A binder for this site on an MGT family glycosyltransferase from Paenibacillus faced two chemical tasks: satisfying the backbone hydrogen-bonding groups along an exposed strand edge, and covering the hydrophobic side chains around it, with histidines and charged residues close by. All structures and outcomes described here were computed by a model, and none was checked by experiment.

Target sequence: MPQLEVLQHADVFFTHGGMNSTSEGLYYGTPLAVIPVSADQPMVARRVSELRAGLALDLGELSPVLLRETAETLLAFPSFKQQAEVIGASFREAGGASKAAEVILQWRHASV

Starting binder sequence: MTKLEKKLKLFKDAYKRAAKKGKPENVQLVVVRSPESFEKAEKEAKKHYKKYGLDEEEHVIVVVNLDNPDQ

Modelled complex:
Amino acid sequence: MPQLEVLQHADVFFTHGGMNSTSEGLYYGTPLAVIPVSADQPMVARRVSELRAGLALDLGELSPVLLRETAETLLAFPSFKQQAEVIGASFREAGGASKAAEVILQWRHASV
Amino acid sequence: MTKLEKKLKLFKDAYKRAAKKGKPENVQLVVVRSPESFEKAEKEAKKHYKKYGLDEEEHVIVVVNLDNPDQ
């Protein structure tokens, strides 16, 4: 899906945390704000935050203040973007976008 | 309501509708830092809808300029 062309101009990406959206954001080195709905999305939100490639939010708590604070945090600390870029590179090493979901799931087993 | 408050209401309402349909990926929000990036992101979103024939009521991209949130 060519939502990727919008991401070229984005400094922060607010996403539900699906594997495809997460991988697209990280592939282009964009820090994430993850707003999980269901399925694996809460695990993705937690892991993205643990890896410091983004932050997790609850949709019900999202407000103008929280949006600004979240975006400002993600941009004030370059490590968020740096981690997004490292993870995106690992998607290329694993076999590209088709393998990105498997890479994200392997985060639970990558404590070694 | 401020314009940012209206944008967030639009996003949250669309997100909830899309999630009920099992398609939360159809609703996205991006943050940009300049008027130039804002205009480019908005233009790309419109091109995306036109290029793929997407229904703009179901496929929503909200763009917020952090430096001018009411843009």
């Amino acid at each position: 899906m060519p939502q990727l062309e919008v991401l070229q101009h984005a400094d922060v990406f607010f996403t539900h945390g699906g594997m495809n959206s997460t991988s697209e954001g990280l592939y282009y080195g964009t820090p994430l704000a993850v707003i999980p709905v269901s399925a694996d999305q809460p695990m993705v939100a937690r892991r993205v935050s643990e890896l410091r490639a983004g932050l997790a939010l609850d949709l019900g708590e999202l407000s103008p203040v929280l949006l600004r604070e979240t975006a400002e945090t993600l941009l004030a600390f370059p490590s968020f973007k740096q981690q997004a870029e490292v993870i995106g590179a690992s998607f290329r090493e694993a076999g590209g976008a088709s393998k990105a979901a498997e890479v994200i799931l392997q985060w639970r087993h990558a404590s070694v | 309501m401020t314009k940012l408050e209206k944008k967030l209401k639009l996003f949250k309402d669309a997100y909830k509708r899309a999630a009920k349909k099992g398609k939360p990926e159809n609703v996205q929000l991006v943050v940009v830092r300049s008027p130039e990036s804002f205009e480019k992101a908005e233009k790309e979103a419109k091109k995306h809808y036109k290029k793929y024939g997407l229904d703009e009521e179901e496929h929503v991209i909200v763009v917020v300029n952090l430096d001018n949130p009411d843009q």

The 71-residue minibinder paired its first strand, through L29 and V31, with the target strand from D11 to F14. Its first helix covered target I35, V37 and the stretch from L59 to L67, while its second helix lay against target P2 to H9. Each mutant was made from the template, the best design up to that point, and compared with it. Mutations always refer to the binder.

## Mutant 1: Y15->E, E25->A, L66->R

In the first helix, Y15 lay against target H16, I35, V37 and L59 and hydrogen-bonded to the I35 backbone. In the loops, E25 grazed target Q3, H16 and S21, and L66 rested on target R68, A71 and E72. The mutant scored below the starting design. E15 reached only target L62, R66 moved to L75, and A25 just brushed H16. Replacing a ring with a charge on a largely nonpolar patch was a likely cost, though the three effects could not be separated.

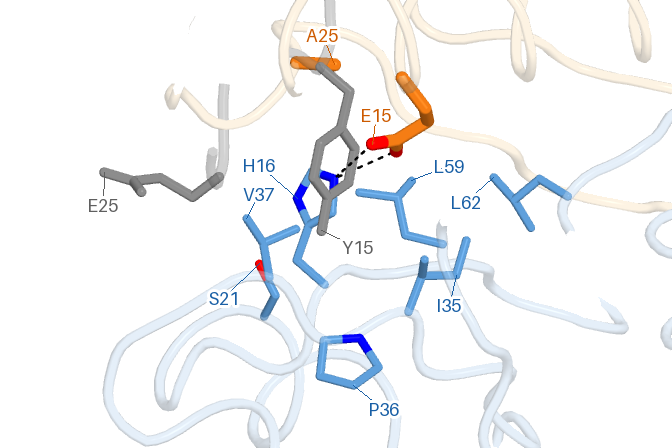
Y15->E and E25->A, with old side chains in gray, new ones in orange, and target residues including H16, I35, V37 and L59 in blue. The close-ups each come from a single predicted structure, whose polar contacts are dashed; the discussion ignores those that don't recur across predictions.

## Mutant 2: K3->L

K3, near the start of the first helix, had no lasting contact with the target. Leucine here was predicted to strengthen binding, and the mutant became the template. L3 made no steady contact either, although distant binder L66 traded target A71 and E72 for L67 and a backbone hydrogen bond to R68. Leucine may have stabilized the helix, but the contacts offered no clear explanation.

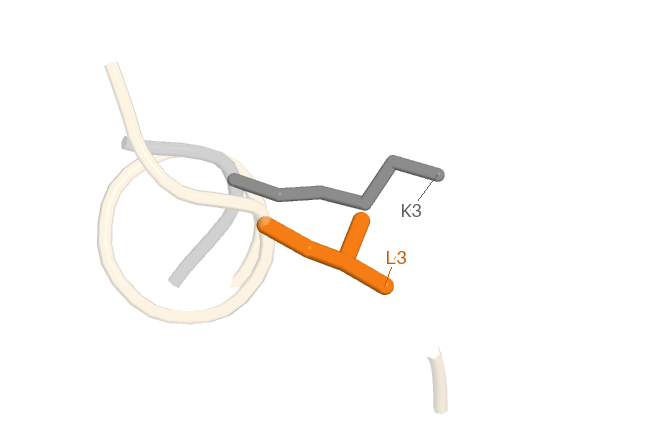
K3->L, with no target residue near enough to appear.

## Mutant 3: H48->V

H48 in the second helix leaned on target P2. The valine version ranked worse. V48 touched target P2 and E5, and binder K51 gained a salt bridge with E5, but binder V31 lost its packing against target V12. Valine branches at its beta carbon and suits helices poorly, which may have outweighed the added contacts.

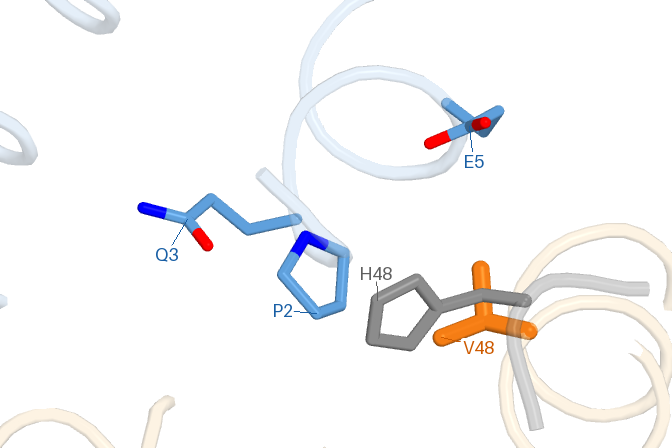
H48->V beside target P2, Q3 and E5.

## Mutant 4: V32->K

V32, on the pairing strand, only skimmed target H9, A10 and D11. Lysine was predicted to be damaging. K32 packed against target H9 and A10 and hydrogen-bonded to the H9 backbone, while the first helix rearranged its contacts. The branching that hinders valine in a helix favors it in a strand, so the mutation may have loosened this one.

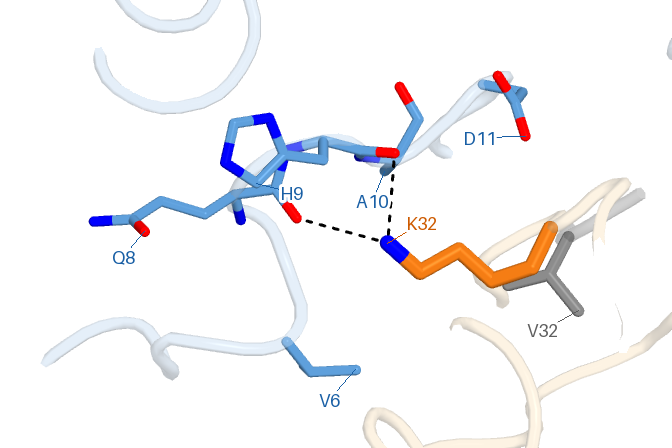
V32->K near target H9, A10 and D11.

## Mutant 5: Y15->I, Q28->F, R33->K

Y15 covered the target patch around I35, strand residue Q28 touched target F13, and loop residue R33 met target D11 and L75. Together the mutations were predicted to weaken binding. K33 preserved the arginine's contacts and F28 added target L4, but I15 lost both the packing and the hydrogen bond with target I35. Isoleucine may have been too short to span the patch, although it was not tested alone.

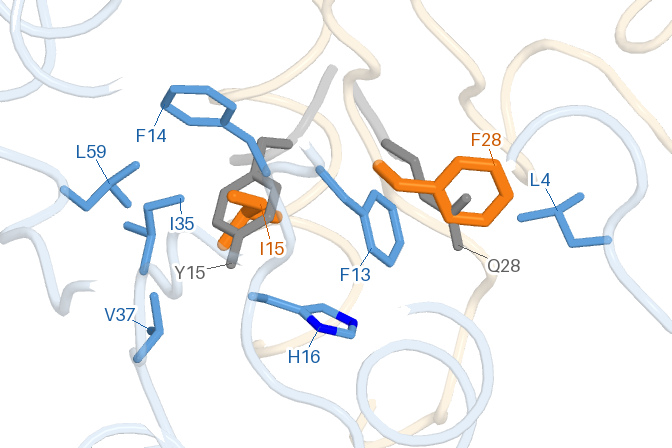
Y15->I and Q28->F among target residues including L4, F13, H16 and I35.

## Mutant 6: V32->N

The template still carried V32, in glancing contact with target H9, A10 and D11. Asparagine scored below it. N32 hydrogen-bonded to the backbone of target H9 and D11, yet binder L29, V30 and V31 each lost some packing. As with lysine, new hydrogen bonds seemed a poor exchange for a good strand former, perhaps because they merely replaced bonds to water.

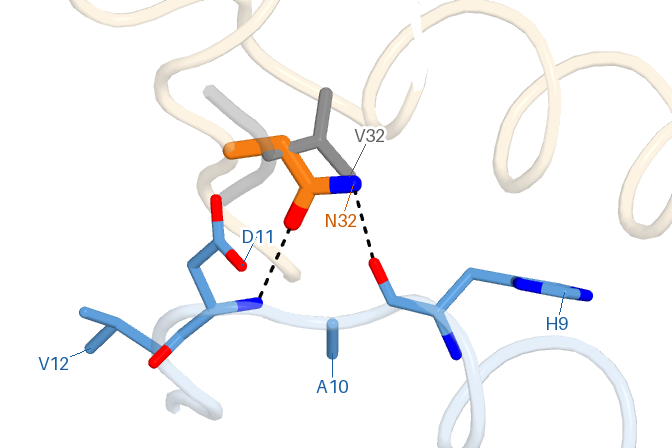
V32->N alongside target H9, A10, D11 and V12.

## Mutant 7: E44->A

E44 in the second helix sat against target E5 and V6, placing two acidic residues close together. Alanine was predicted to be tolerated, with no clear gain, so E44 stayed. A44 kept both contacts, and binder H48 gained a hydrogen bond to the backbone of target P2. Any repulsion between the glutamates was probably mild.

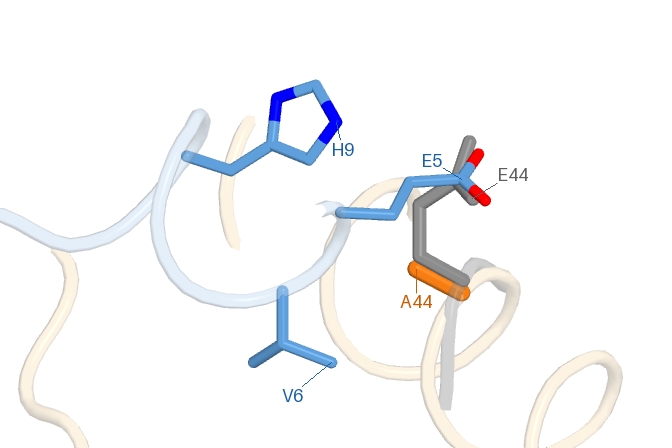
E44->A facing target E5, V6 and H9.

## Mutant 8: L4->Y, E25->K, A45->E

L4 in the first helix rested on target P64, E25 brushed target H16 and S21, and A45 in the second helix just reached target V6. This combination ranked far worse than the template. Y4 met target R68 instead, K25 packed against H16, and E45 remained at the edge of V6. A carboxylate beside that nonpolar side chain may have been costly to strip of water, but no single mutation could be blamed.

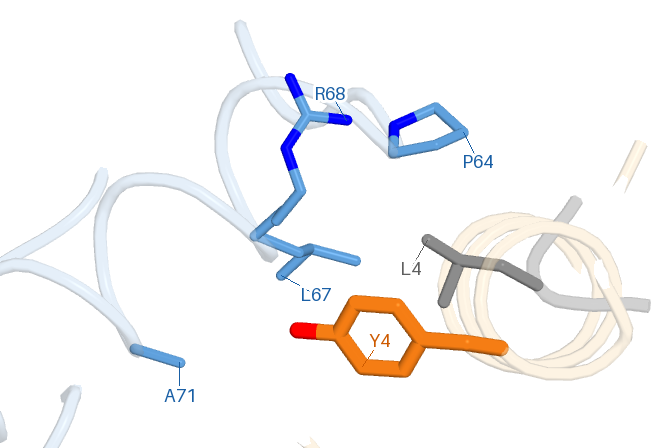
L4->Y with target P64, L67, R68 and A71.

## Mutant 9: Y15->F

Y15 contacted target H16, I35, V37 and L59 and hydrogen-bonded to the I35 backbone. Removing its hydroxyl was predicted to be advantageous, and F15 joined L3 in the template. Phenylalanine gave up the hydrogen bond but kept all the packing, which neither glutamate nor isoleucine had managed. The patch apparently preferred a full, nonpolar ring. Binder L8 and F11 also gained contact with target L67, but similar shifts had appeared in lower-ranked mutants, so these were unlikely to explain the gain alone.

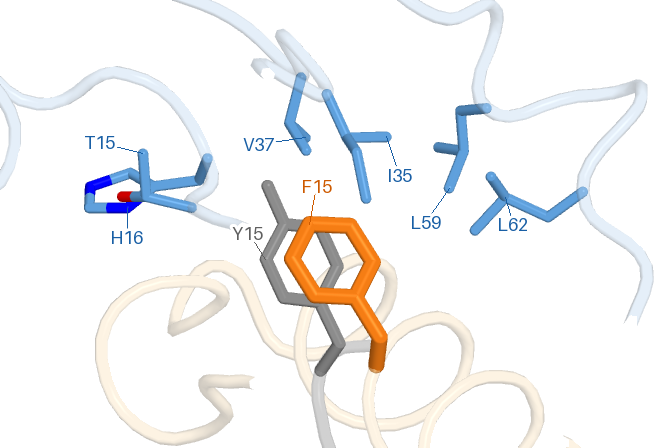
Y15->F against target residues including H16, I35, V37 and L59.

## Mutant 10: D70->N

D70, in the binder's tail, made no persistent target contact. Its neutral counterpart scored level with the template and was not kept. N70 also stayed clear of the target, suggesting that this charge mattered little.

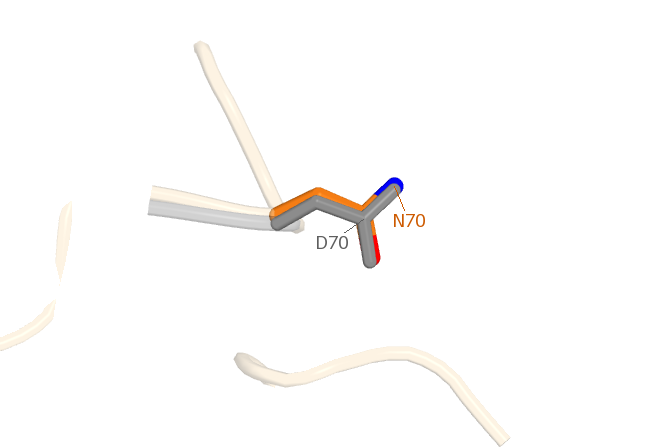
D70->N, with no target residue within drawing distance.

## Mutant 11: V32->I

V32 lay at the fringe of target H9, A10 and D11. With isoleucine the ranking hardly moved, and valine was retained. I32 packed against target H9, while binder V31 lost contact with target F14 and A71. Unlike lysine and asparagine, isoleucine is nonpolar and beta-branched, so its tolerance fitted the idea that this position supported the strand.

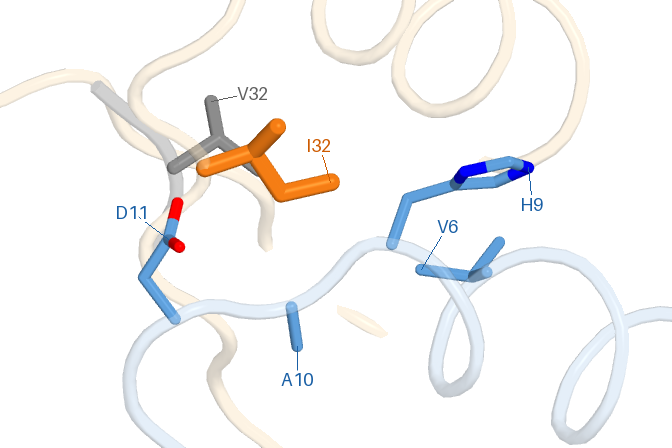
V32->I next to target V6, H9, A10 and D11.

## Mutant 12: L4->R, K9->L, V32->K

All three original residues made only marginal contact: L4 with target R68, K9 with target P64, and V32 with target H9 to D11. The mutations were predicted to weaken binding greatly. L9 settled on target P64 and K32 on H9 and A10, while R4 brought its positive charge near target R68. Since K32 had already been unfavorable alone in an earlier template, repulsion between the arginines plausibly added to that cost.

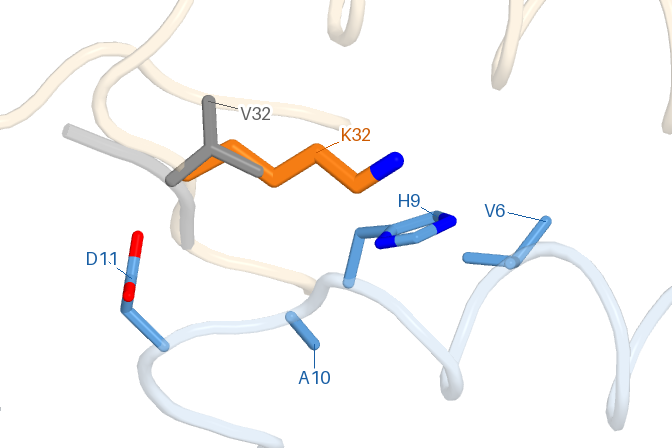
V32->K with target V6, H9, A10 and D11.

## Mutant 13: L8->F

L8 in the first helix now lay across target P64, L67 and R68. Phenylalanine ranked about the same and was not adopted. F8 touched the same residues, so its extra bulk apparently found little more to cover.

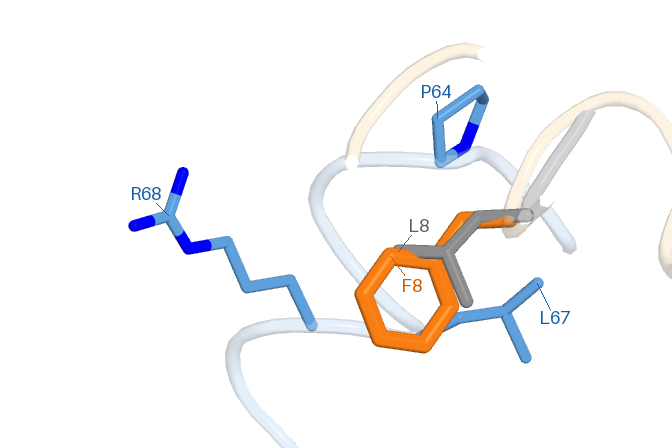
L8->F over target P64, L67 and R68.

## Mutant 14: K21->E, A45->L, V63->I

K21 in the first helix and V63 in the second strand had no steady target contact, and A45 scarcely reached target V6. The mutant scored above the template, and all three mutations were carried forward. L45 now packed against target V6, I63 brushed it, and E21 stayed off the interface. Fuller burial of V6 was a plausible reason, consistent with the poor showing of the mutant containing E45, but neither mutation at position 45 was isolated.

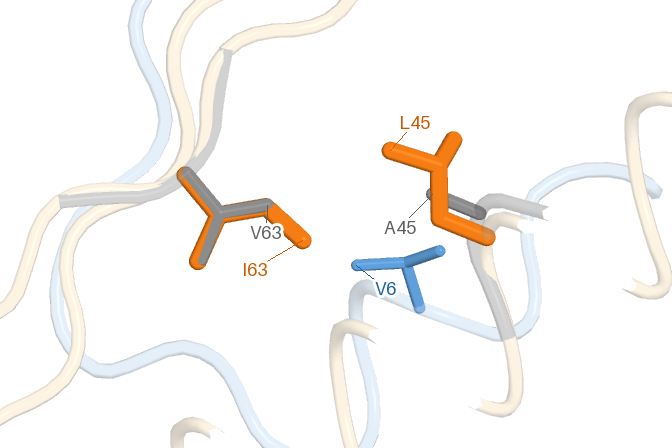
A45->L and V63->I around target V6.

## Mutant 15: L8->F

In the updated template, L8 still met target P64, L67 and R68. The ring was again predicted to be tolerated without benefit, and leucine remained. F8 kept the same partners, while binder F11 gained target F14 and binder A19 gained target L59. Either hydrophobic side chain seemed sufficient here.

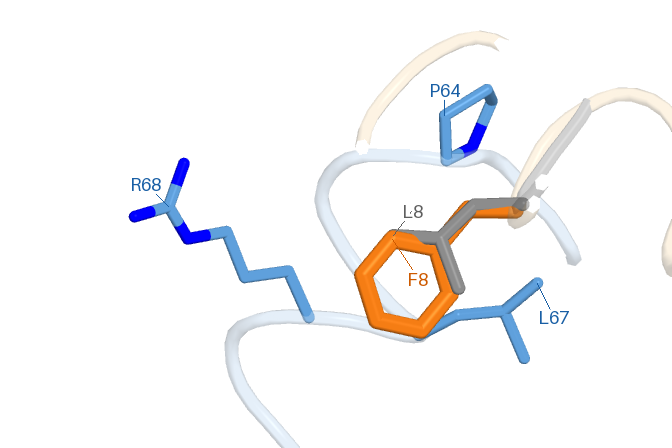
L8->F beside target P64, L67 and R68.

## Mutant 16: V31->A

V31 formed backbone hydrogen bonds with target D11 and V12 and packed against V12 and F14. Trimming it to alanine left predicted binding about unchanged, and the template kept valine. A31 lost the packing but held the hydrogen bonds, which suggested that the backbone did most of the work at this position.

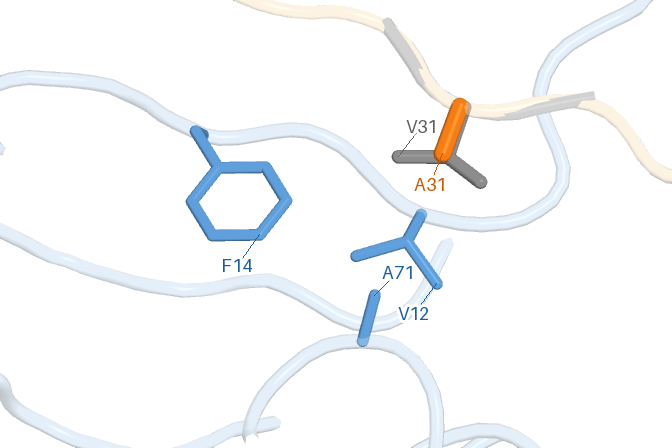
V31->A opposite target V12, F14 and A71.

## The final design

Mutant 14 was the best overall, carrying K3->L, Y15->F, K21->E, A45->L and V63->I. It ranked far better than the starting design, and its interface was predicted with confidence.

Final binder sequence: MTLLEKKLKLFKDAFKRAAKEGKPENVQLVVVRSPESFEKAEKELKKHYKKYGLDEEEHVIVIVNLDNPDQ

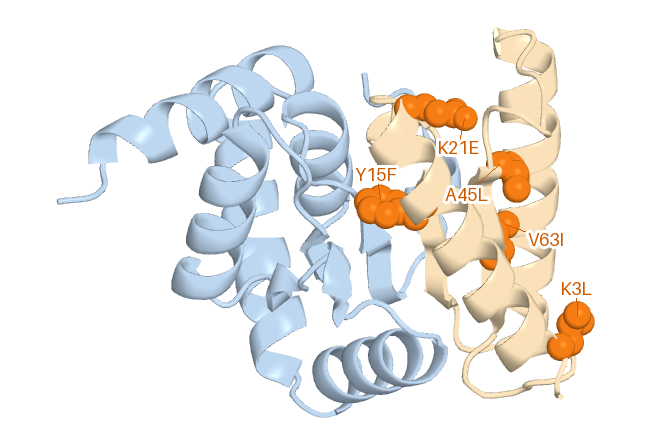
The final complex, with the target in pale blue, the binder in pale orange, and side chains that differ from the start as orange spheres.

The predictions favored a binder that paired its backbone at positions 29 and 31 with target D11 to F14 and placed nonpolar side chains on either side of that strand. On one side, position 15 did best with phenylalanine spanning target H16, I35, V37 and L59, alongside binder F11 and either leucine or phenylalanine at position 8. On the other, binder V30 and L45 covered target V6, though the evidence for L45 came from a combined mutant. Position 32 favored valine or isoleucine, position 48 histidine over valine, and position 3, away from the interface, leucine over lysine.

The predictions argued against lysine or asparagine at position 32, even when these added hydrogen bonds. Less certainly, because these mutations came in groups, they also disfavored glutamate at binder positions 15 and 45, isoleucine at 15, and a positive charge at position 4 beside target R68.